Binder design against a DUF6455 domain-containing protein from Rhodobacterales

Target sequence: MTIREALGSFYAVREARLGQMGDMLDITGAMTALERGLCGDSELQSAVIRCLNCRNDEACKAWLAKAEHGAPPPSFCPNAQLFDGLRPR

Starting minibinder: QNEEDIIEAMMGREAFKKLAKQTGLSKKELGKLYLKHLEKMKKKDKKLRALYKKEIKIMKKVLKKQ

Structure prediction before any mutation:
Amino acid sequence: MTIREALGSFYAVREARLGQMGDMLDITGAMTALERGLCGDSELQSAVIRCLNCRNDEACKAWLAKAEHGAPPPSFCPNAQLFDGLRPR
Amino acid sequence: QNEEDIIEAMMGREAFKKLAKQTGLSKKELGKLYLKHLEKMKKKDKKLRALYKKEIKIMKKVLKKQ
């Protein structure tokens, strides 16, 4: 096993999960508030941690494939409450 | 110590432990490598640039608190 191979595998999984988080932020309409700095550093840190430790990957992928833009965050998402709070009225 | 816990948490606790075993690198060494990765992703991923920017800020702060 090489260090480069281990790091590459780690980064690939992480990029996929953060991509899903980014797609959810876009679809739910929460991304604008995040870009404007309305989510504090500590809250964002917690959101990333919750997403990276989430066991609902398959449900997340399925939801992202079907959801219409503007949909509220799904209840299975560990960040549903945070994202809902960041959405426009 | 709390700073090292933040590094592990930011990288994903279970995935971090596996990576540390596979590489033999310290928590701080892995944190520095992750910071370099975040910098690359900030440049590469226009959509998530704001997210990566905030993660970079946090990681730099944690790595400096030694």

All structures here were modelled, and whether a swap strengthened, weakened or maintained binding was likewise decided by computation, with nothing measured.

Trial 1 made the swaps M11Q, G12E, L51F and Y52Q, and scored far below the starting design, which remained the template, the running best on which each trial was built. Binder M11 had packed on target F10, and Y52 on target L18. As glutamines, the first had no stable contact and the second only grazed L18, while binder E12 found no partner. Binder F51 reached more of the nonpolar patch around target L18 and L44 than leucine had, but the lost packing may have outweighed this.

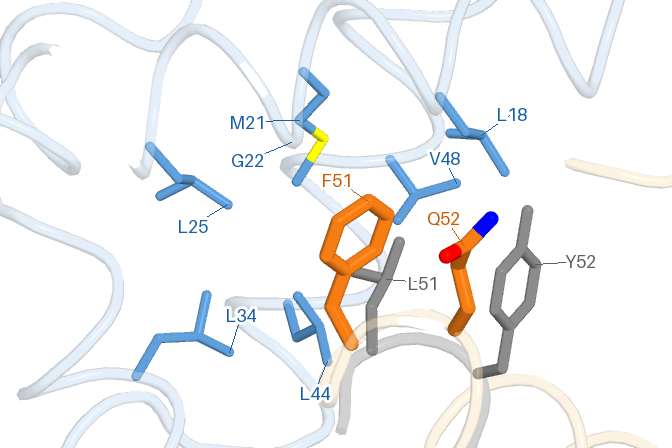
Binder swaps L51F and Y52Q near target L18, M21, L34 and L44, with old side chains in gray, new ones in orange and target residues in blue. Here and below, any dashes link polar atoms that lie close in one sampled model; a bond that most other predictions lack is treated as absent in the text.

Trial 2 combined M11L and L19F, and predicted binding was greatly reduced. Binder L11 still lay against target F10 but lacked the backbone hydrogen bond to target R14. In the binder's second helix, F19 met target A6, L7 and F10, just as leucine had. Such similar contacts hardly explain the drop, though the rigid ring may have fitted less well.

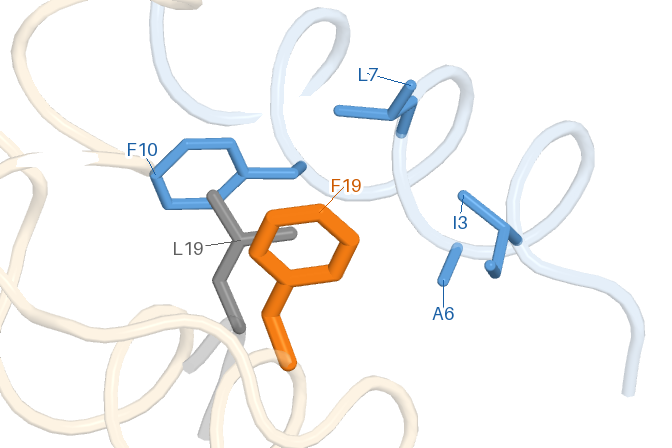
Binder swap L19F beside target A6, L7 and F10.

In trial 3, A9F, M11R, Q22F and K54D gave a design predicted to bind much more weakly. Binder K54 had formed a salt bridge with target D41, whereas aspartate set one negative charge beside another. Binder R11 similarly left target F10 and came close to the positive target R17. Binder F9 gave up alanine's contact with target I49, while F22 spread over the target's N-terminus. Charge repulsion was a plausible cause of the decline.

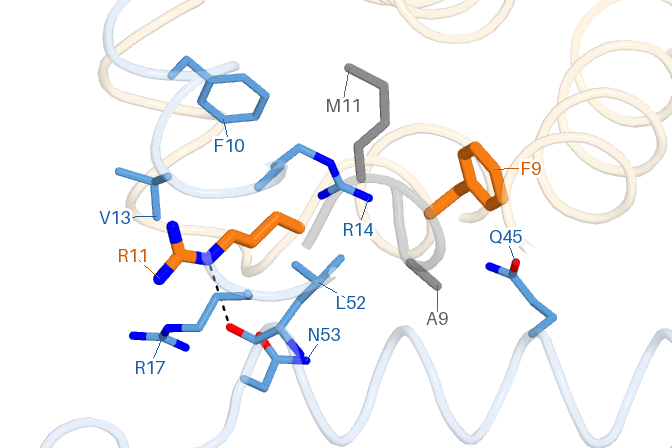
Binder swaps M11R and A9F near target F10, R14, R17 and L52.

Trial 4 paired Y34M with L51I. Predicted binding was greatly improved, and this design became the template. In the binder's third helix, Y34 had packed only on target F10, while the flexible methionine also reached target Y11 and R14. In the fourth helix, I51 kept target L44 and exchanged L18 for M21 and L34. Binder E55 gained a salt bridge to target R14, and M11 lost its backbone bond to that residue. A better nonpolar fit seemed likely, but neither swap was tested alone.

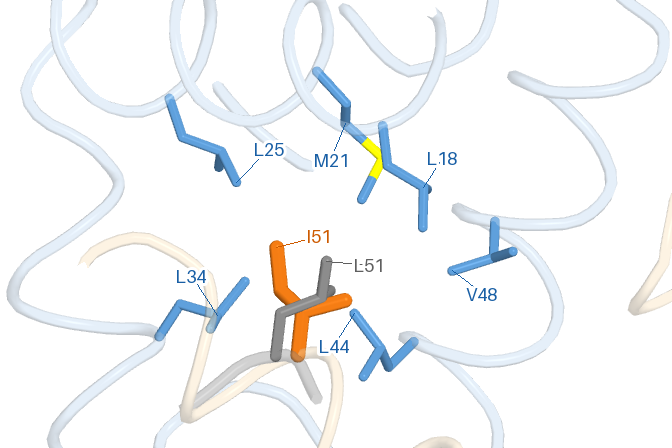
Binder swap L51I among target L18, M21, L34 and L44.

Trial 5, with L19R and M41L, scored far below the template. Binder R19 hydrogen-bonded to target S9 and the backbone of A6, but lost leucine's packing on target L7. Binder L41 touched target E15 as methionine had. Contacts also disappeared at binder H37, I51 and Y52. The new hydrogen bonds were probably poor compensation for placing a charge on a nonpolar patch.

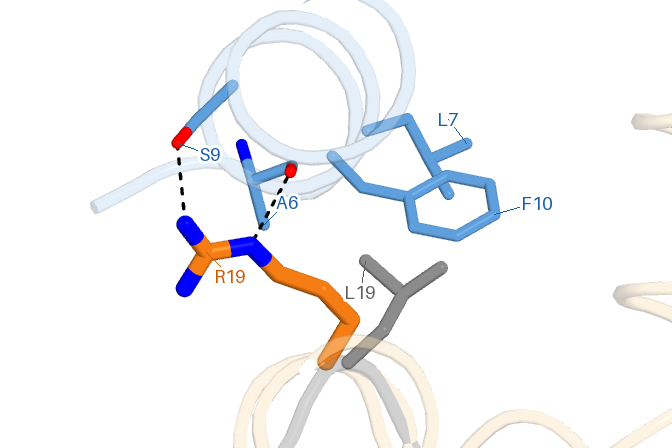
Binder swap L19R beside target A6, L7, S9 and F10.

Trial 6 introduced M10Y, K47W, Y52F and E55N, and predicted binding was sharply reduced. The binder shifted on the target. Its loop residue K47 had formed salt bridges with target D23 and D26, whereas tryptophan lay against target M21, L25, M31 and L34. Binder F52 lacked the hydroxyl that bonded to target E15, and N55 traded the salt bridge with target R14 for a hydrogen bond to Q45. Binder Y10 moved from methionine's site around target Q45 to L52. Added bulk apparently could not replace the polar pairings.

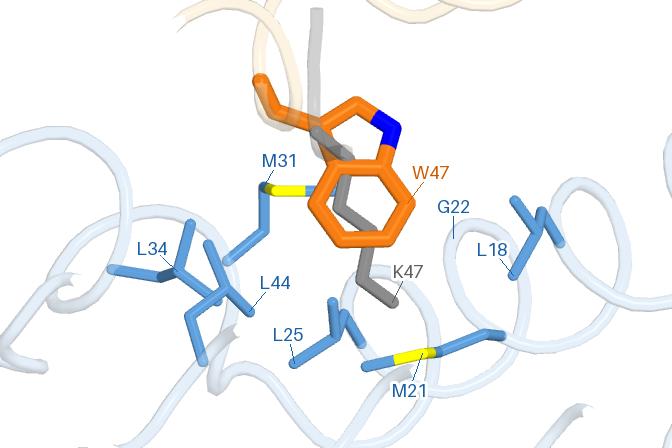
Binder swap K47W near target M21, L25, M31 and L34, with the old binder laid onto the new pose.

Trial 7 brought in A9K, L33D, K54R and I58M. The design was predicted to bind more tightly and became the template. Binder D33 kept leucine's contact with target L7 and its backbone bond to Y11, adding a salt bridge to target R4 and a further hydrogen bond to Y11. Binder R54 retained the salt bridge to target D41, and its broader charged group bonded to the backbone of target G40 as well as C39. Binder M58 touched target D41 in addition to Q45, while K9 only brushed the surface. The added polar bonds offered a likely explanation, though no swap was isolated.

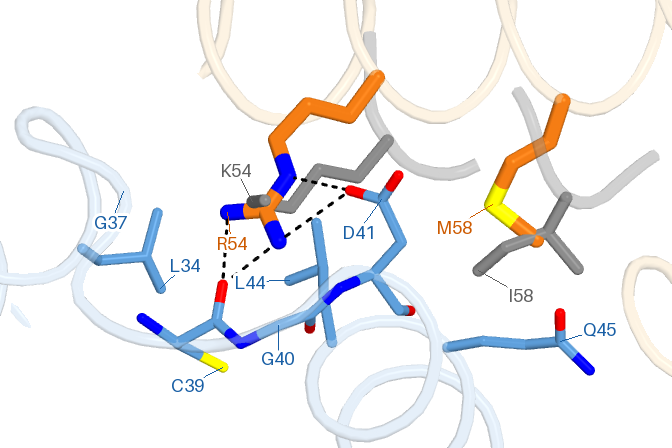
Binder swaps K54R and I58M near target C39, G40, D41, L44 and Q45.

With A15Y and H37V, trial 8 scored below the template. Binder Y15 kept alanine's contact with target F10 and extended to target L52. Binder V37 still touched target Y11 but could not make histidine's hydrogen bond to target E15, and binder Y52 lost its own bond to E15. A new salt bridge from binder K44 to that glutamate apparently did not make up the difference.

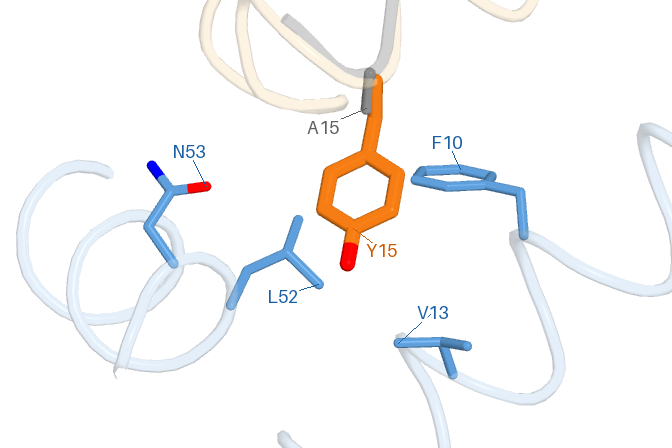
Binder swap A15Y near target F10 and L52.

Trial 9 tried K42A and A50T, leaving predicted binding essentially unchanged and the template in place. Binder position 42 had no lasting target contact as lysine or alanine. At the start of the fourth helix, binder T50 rested on target E35 just as alanine had, suggesting room for a slightly larger side chain.

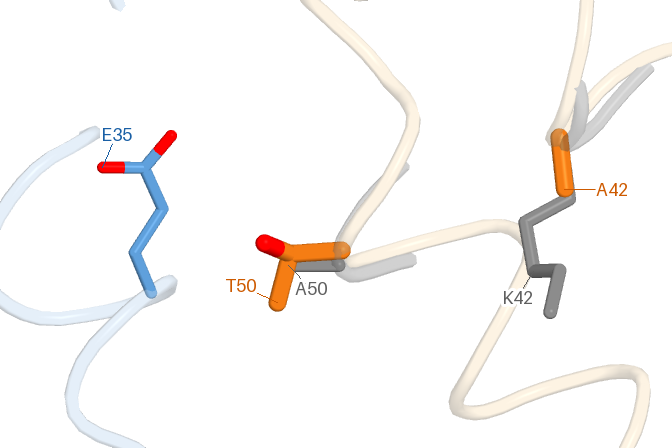
Binder swaps A50T and K42A, with target E35.

Trial 10 combined D33W, M34R, M41R and Y52K, and scored far below the template. The complex could not be modelled with confidence, so the new contacts were unknown. The swaps removed binder side chains that had engaged target R4, Y11, E15 and L18. They also added positive charge to a face that had met target R4 and R14, which may have been unfavorable.

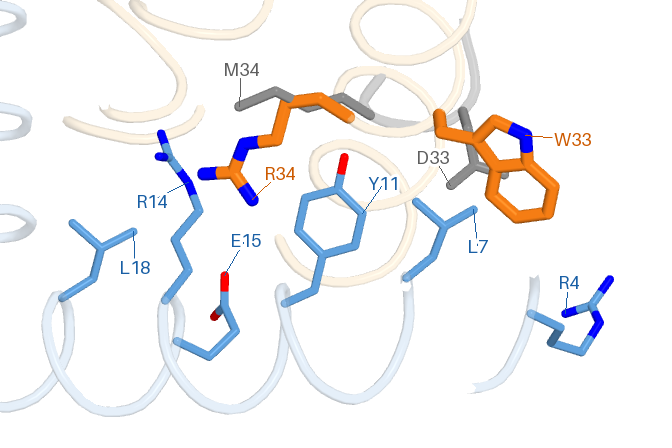
Binder swaps M34R and D33W, with target R4, L7, Y11, R14 and E15.

After L19A and Y52M in trial 11, the binder was predicted to bind far more weakly. Binder A19 only grazed target L7, where leucine had covered A6, L7 and F10. Binder M52 lost tyrosine's hydrogen bond to target E15 and made scant contact with L18. Binder H37 also let go of E15. Both swaps thinned the interface, and either could have driven the loss.

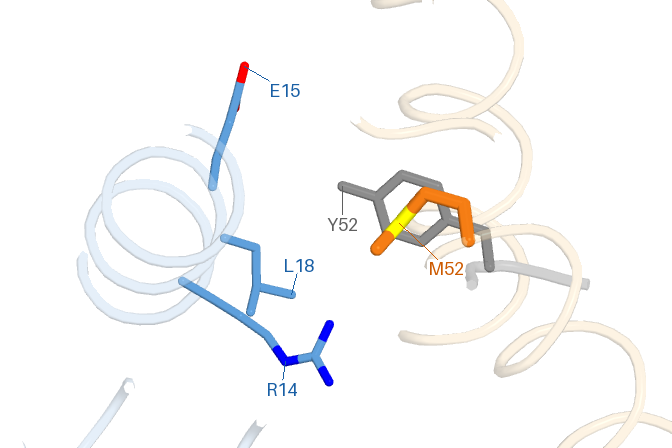
Binder swap Y52M near target R14, E15 and L18.

Trial 12 made the swaps G12A and E55D, and predicted binding was greatly reduced. Binder A12 packed on target L52 from a loop where glycine had barely reached the target. Binder D55 kept the salt bridge to target R14 and added a hydrogen bond to Q45. These local contacts did not account for the result. However, binder K47, A50 and I51 lost packing on target D26, E35 and L34 respectively, so the shorter acid or a less flexible loop may have altered how the binder sat.

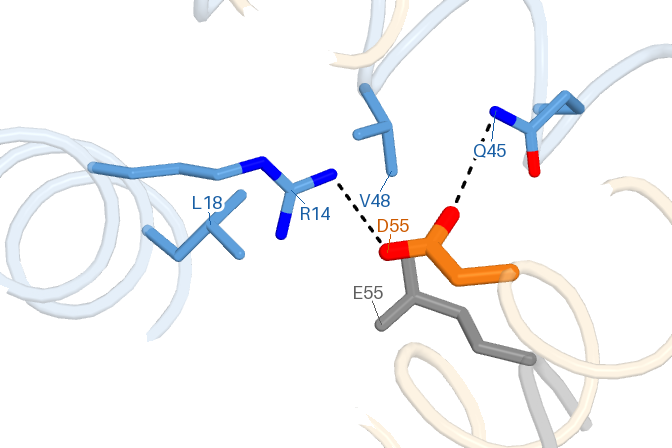
Binder swap E55D near target R14, Q45 and V48.

In trial 13, D33I and R54K scored far below the template. Binder I33 kept the packing on target L7 but lost aspartate's bonds to target R4 and Y11. Binder K54 still paired with target D41 but lacked arginine's bonds to the backbone of target C39 and G40. This supported the idea that these polar bonds had helped in trial 7, without separating the two positions.

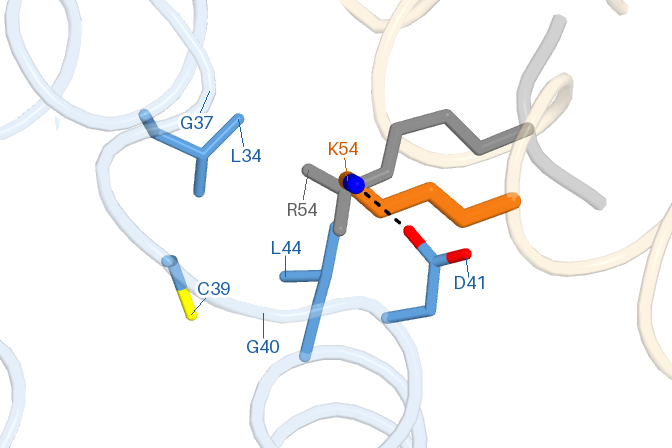
Binder swap R54K near target C39, G40, D41 and L44.

Trial 14 changed the same positions with D33N and R54H, and predicted binding was reduced. Binder N33 preserved the hydrogen bonds to target Y11 but, being neutral, lost the salt bridge to R4. Binder H54 bonded to target Q45 in place of the C39 and G40 backbone, and made no salt bridge to D41. Binder I51 also lost target L34 and L44. The retained bonds to Y11 may explain why the decline was milder than in trial 13.

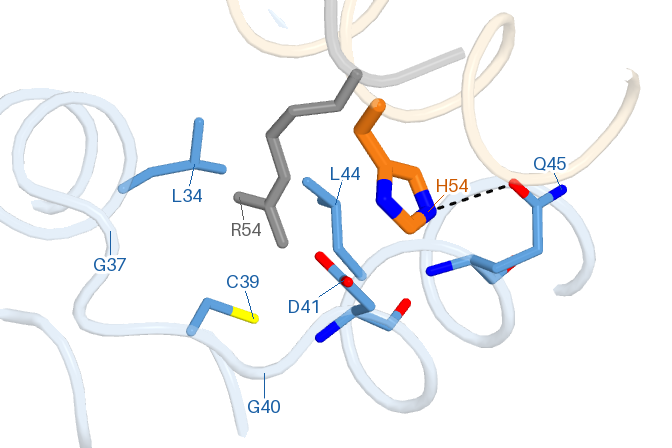
Binder swap R54H near target C39, G40, D41 and Q45.

Trial 15 paired K21R with A50T and scored about level with the template, which was retained. Neither lysine nor arginine at binder position 21 engaged the target consistently. Binder T50 again kept alanine's contact with target E35, with no evident benefit.

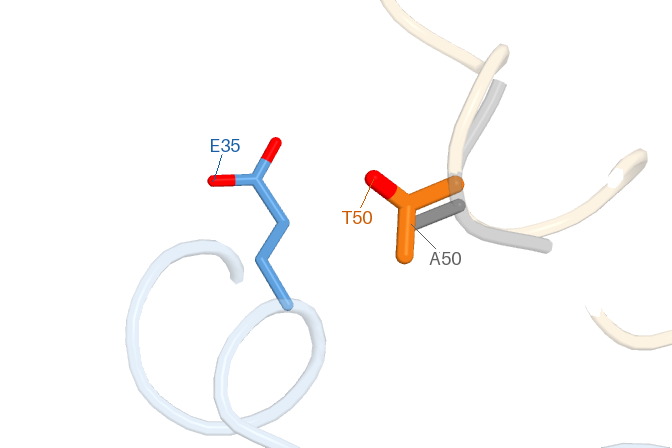
Binder swap A50T beside target E35.

Trial 16, with L19K and L48H, was predicted to bind much more weakly. Like arginine earlier, binder K19 bonded to the backbone of target A6 and lost target L7. Binder H48 left target L18, where leucine had packed, for G19, G22 and a hydrogen bond to D23. The neighboring binder K47 lost its packing on target G22 and D26. Exchanging nonpolar contact for hydrogen bonds again appeared costly.

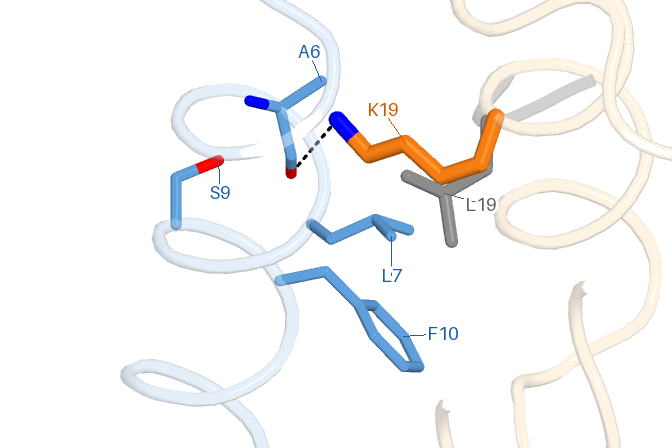
Binder swap L19K beside target A6, L7 and F10.

The best design overall came from trial 7 and carried A9K, L33D, Y34M, L51I, K54R and I58M. It scored far above the start, and its interface was modelled with confidence.

Final binder: QNEEDIIEKMMGREAFKKLAKQTGLSKKELGKDMLKHLEKMKKKDKKLRAIYKREIKMMKKVLKKQ

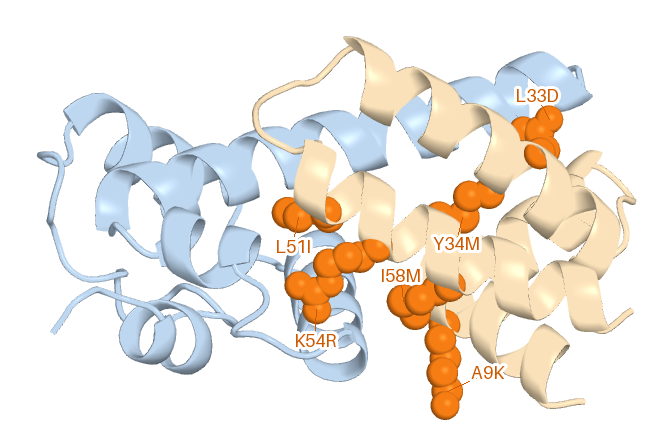
The whole final complex, with the target in pale blue, the binder in pale orange and side chains that differ from the start as orange spheres.

For this target, the predictions favored medium-sized nonpolar side chains on its hydrophobic patches. These were binder L19 on target A6, L7 and F10, binder M11 on target F10, binder M34 on target Y11 and R14, binder L48 on target L18, and binder I51 on target L34 and L44. Every design that made position 19 smaller, aromatic or charged scored far lower, as did every one that replaced M11 or Y52.

Around that packing, the predictions favored well-matched polar partners: an acid at binder 33 for target R4 and Y11, histidine at 37 and tyrosine at 52 for target E15, lysine at 47 for target D23 and D26, arginine at 54 for target D41 and the adjoining loop backbone, and glutamate at 55 for target R14. They disfavored like charges near target D41 or R17 and bulky rings in place of salt bridges, while binder positions 21, 42 and 50 tolerated the changes tried. Because swaps always came in groups, these preferences remain inferences about individual positions.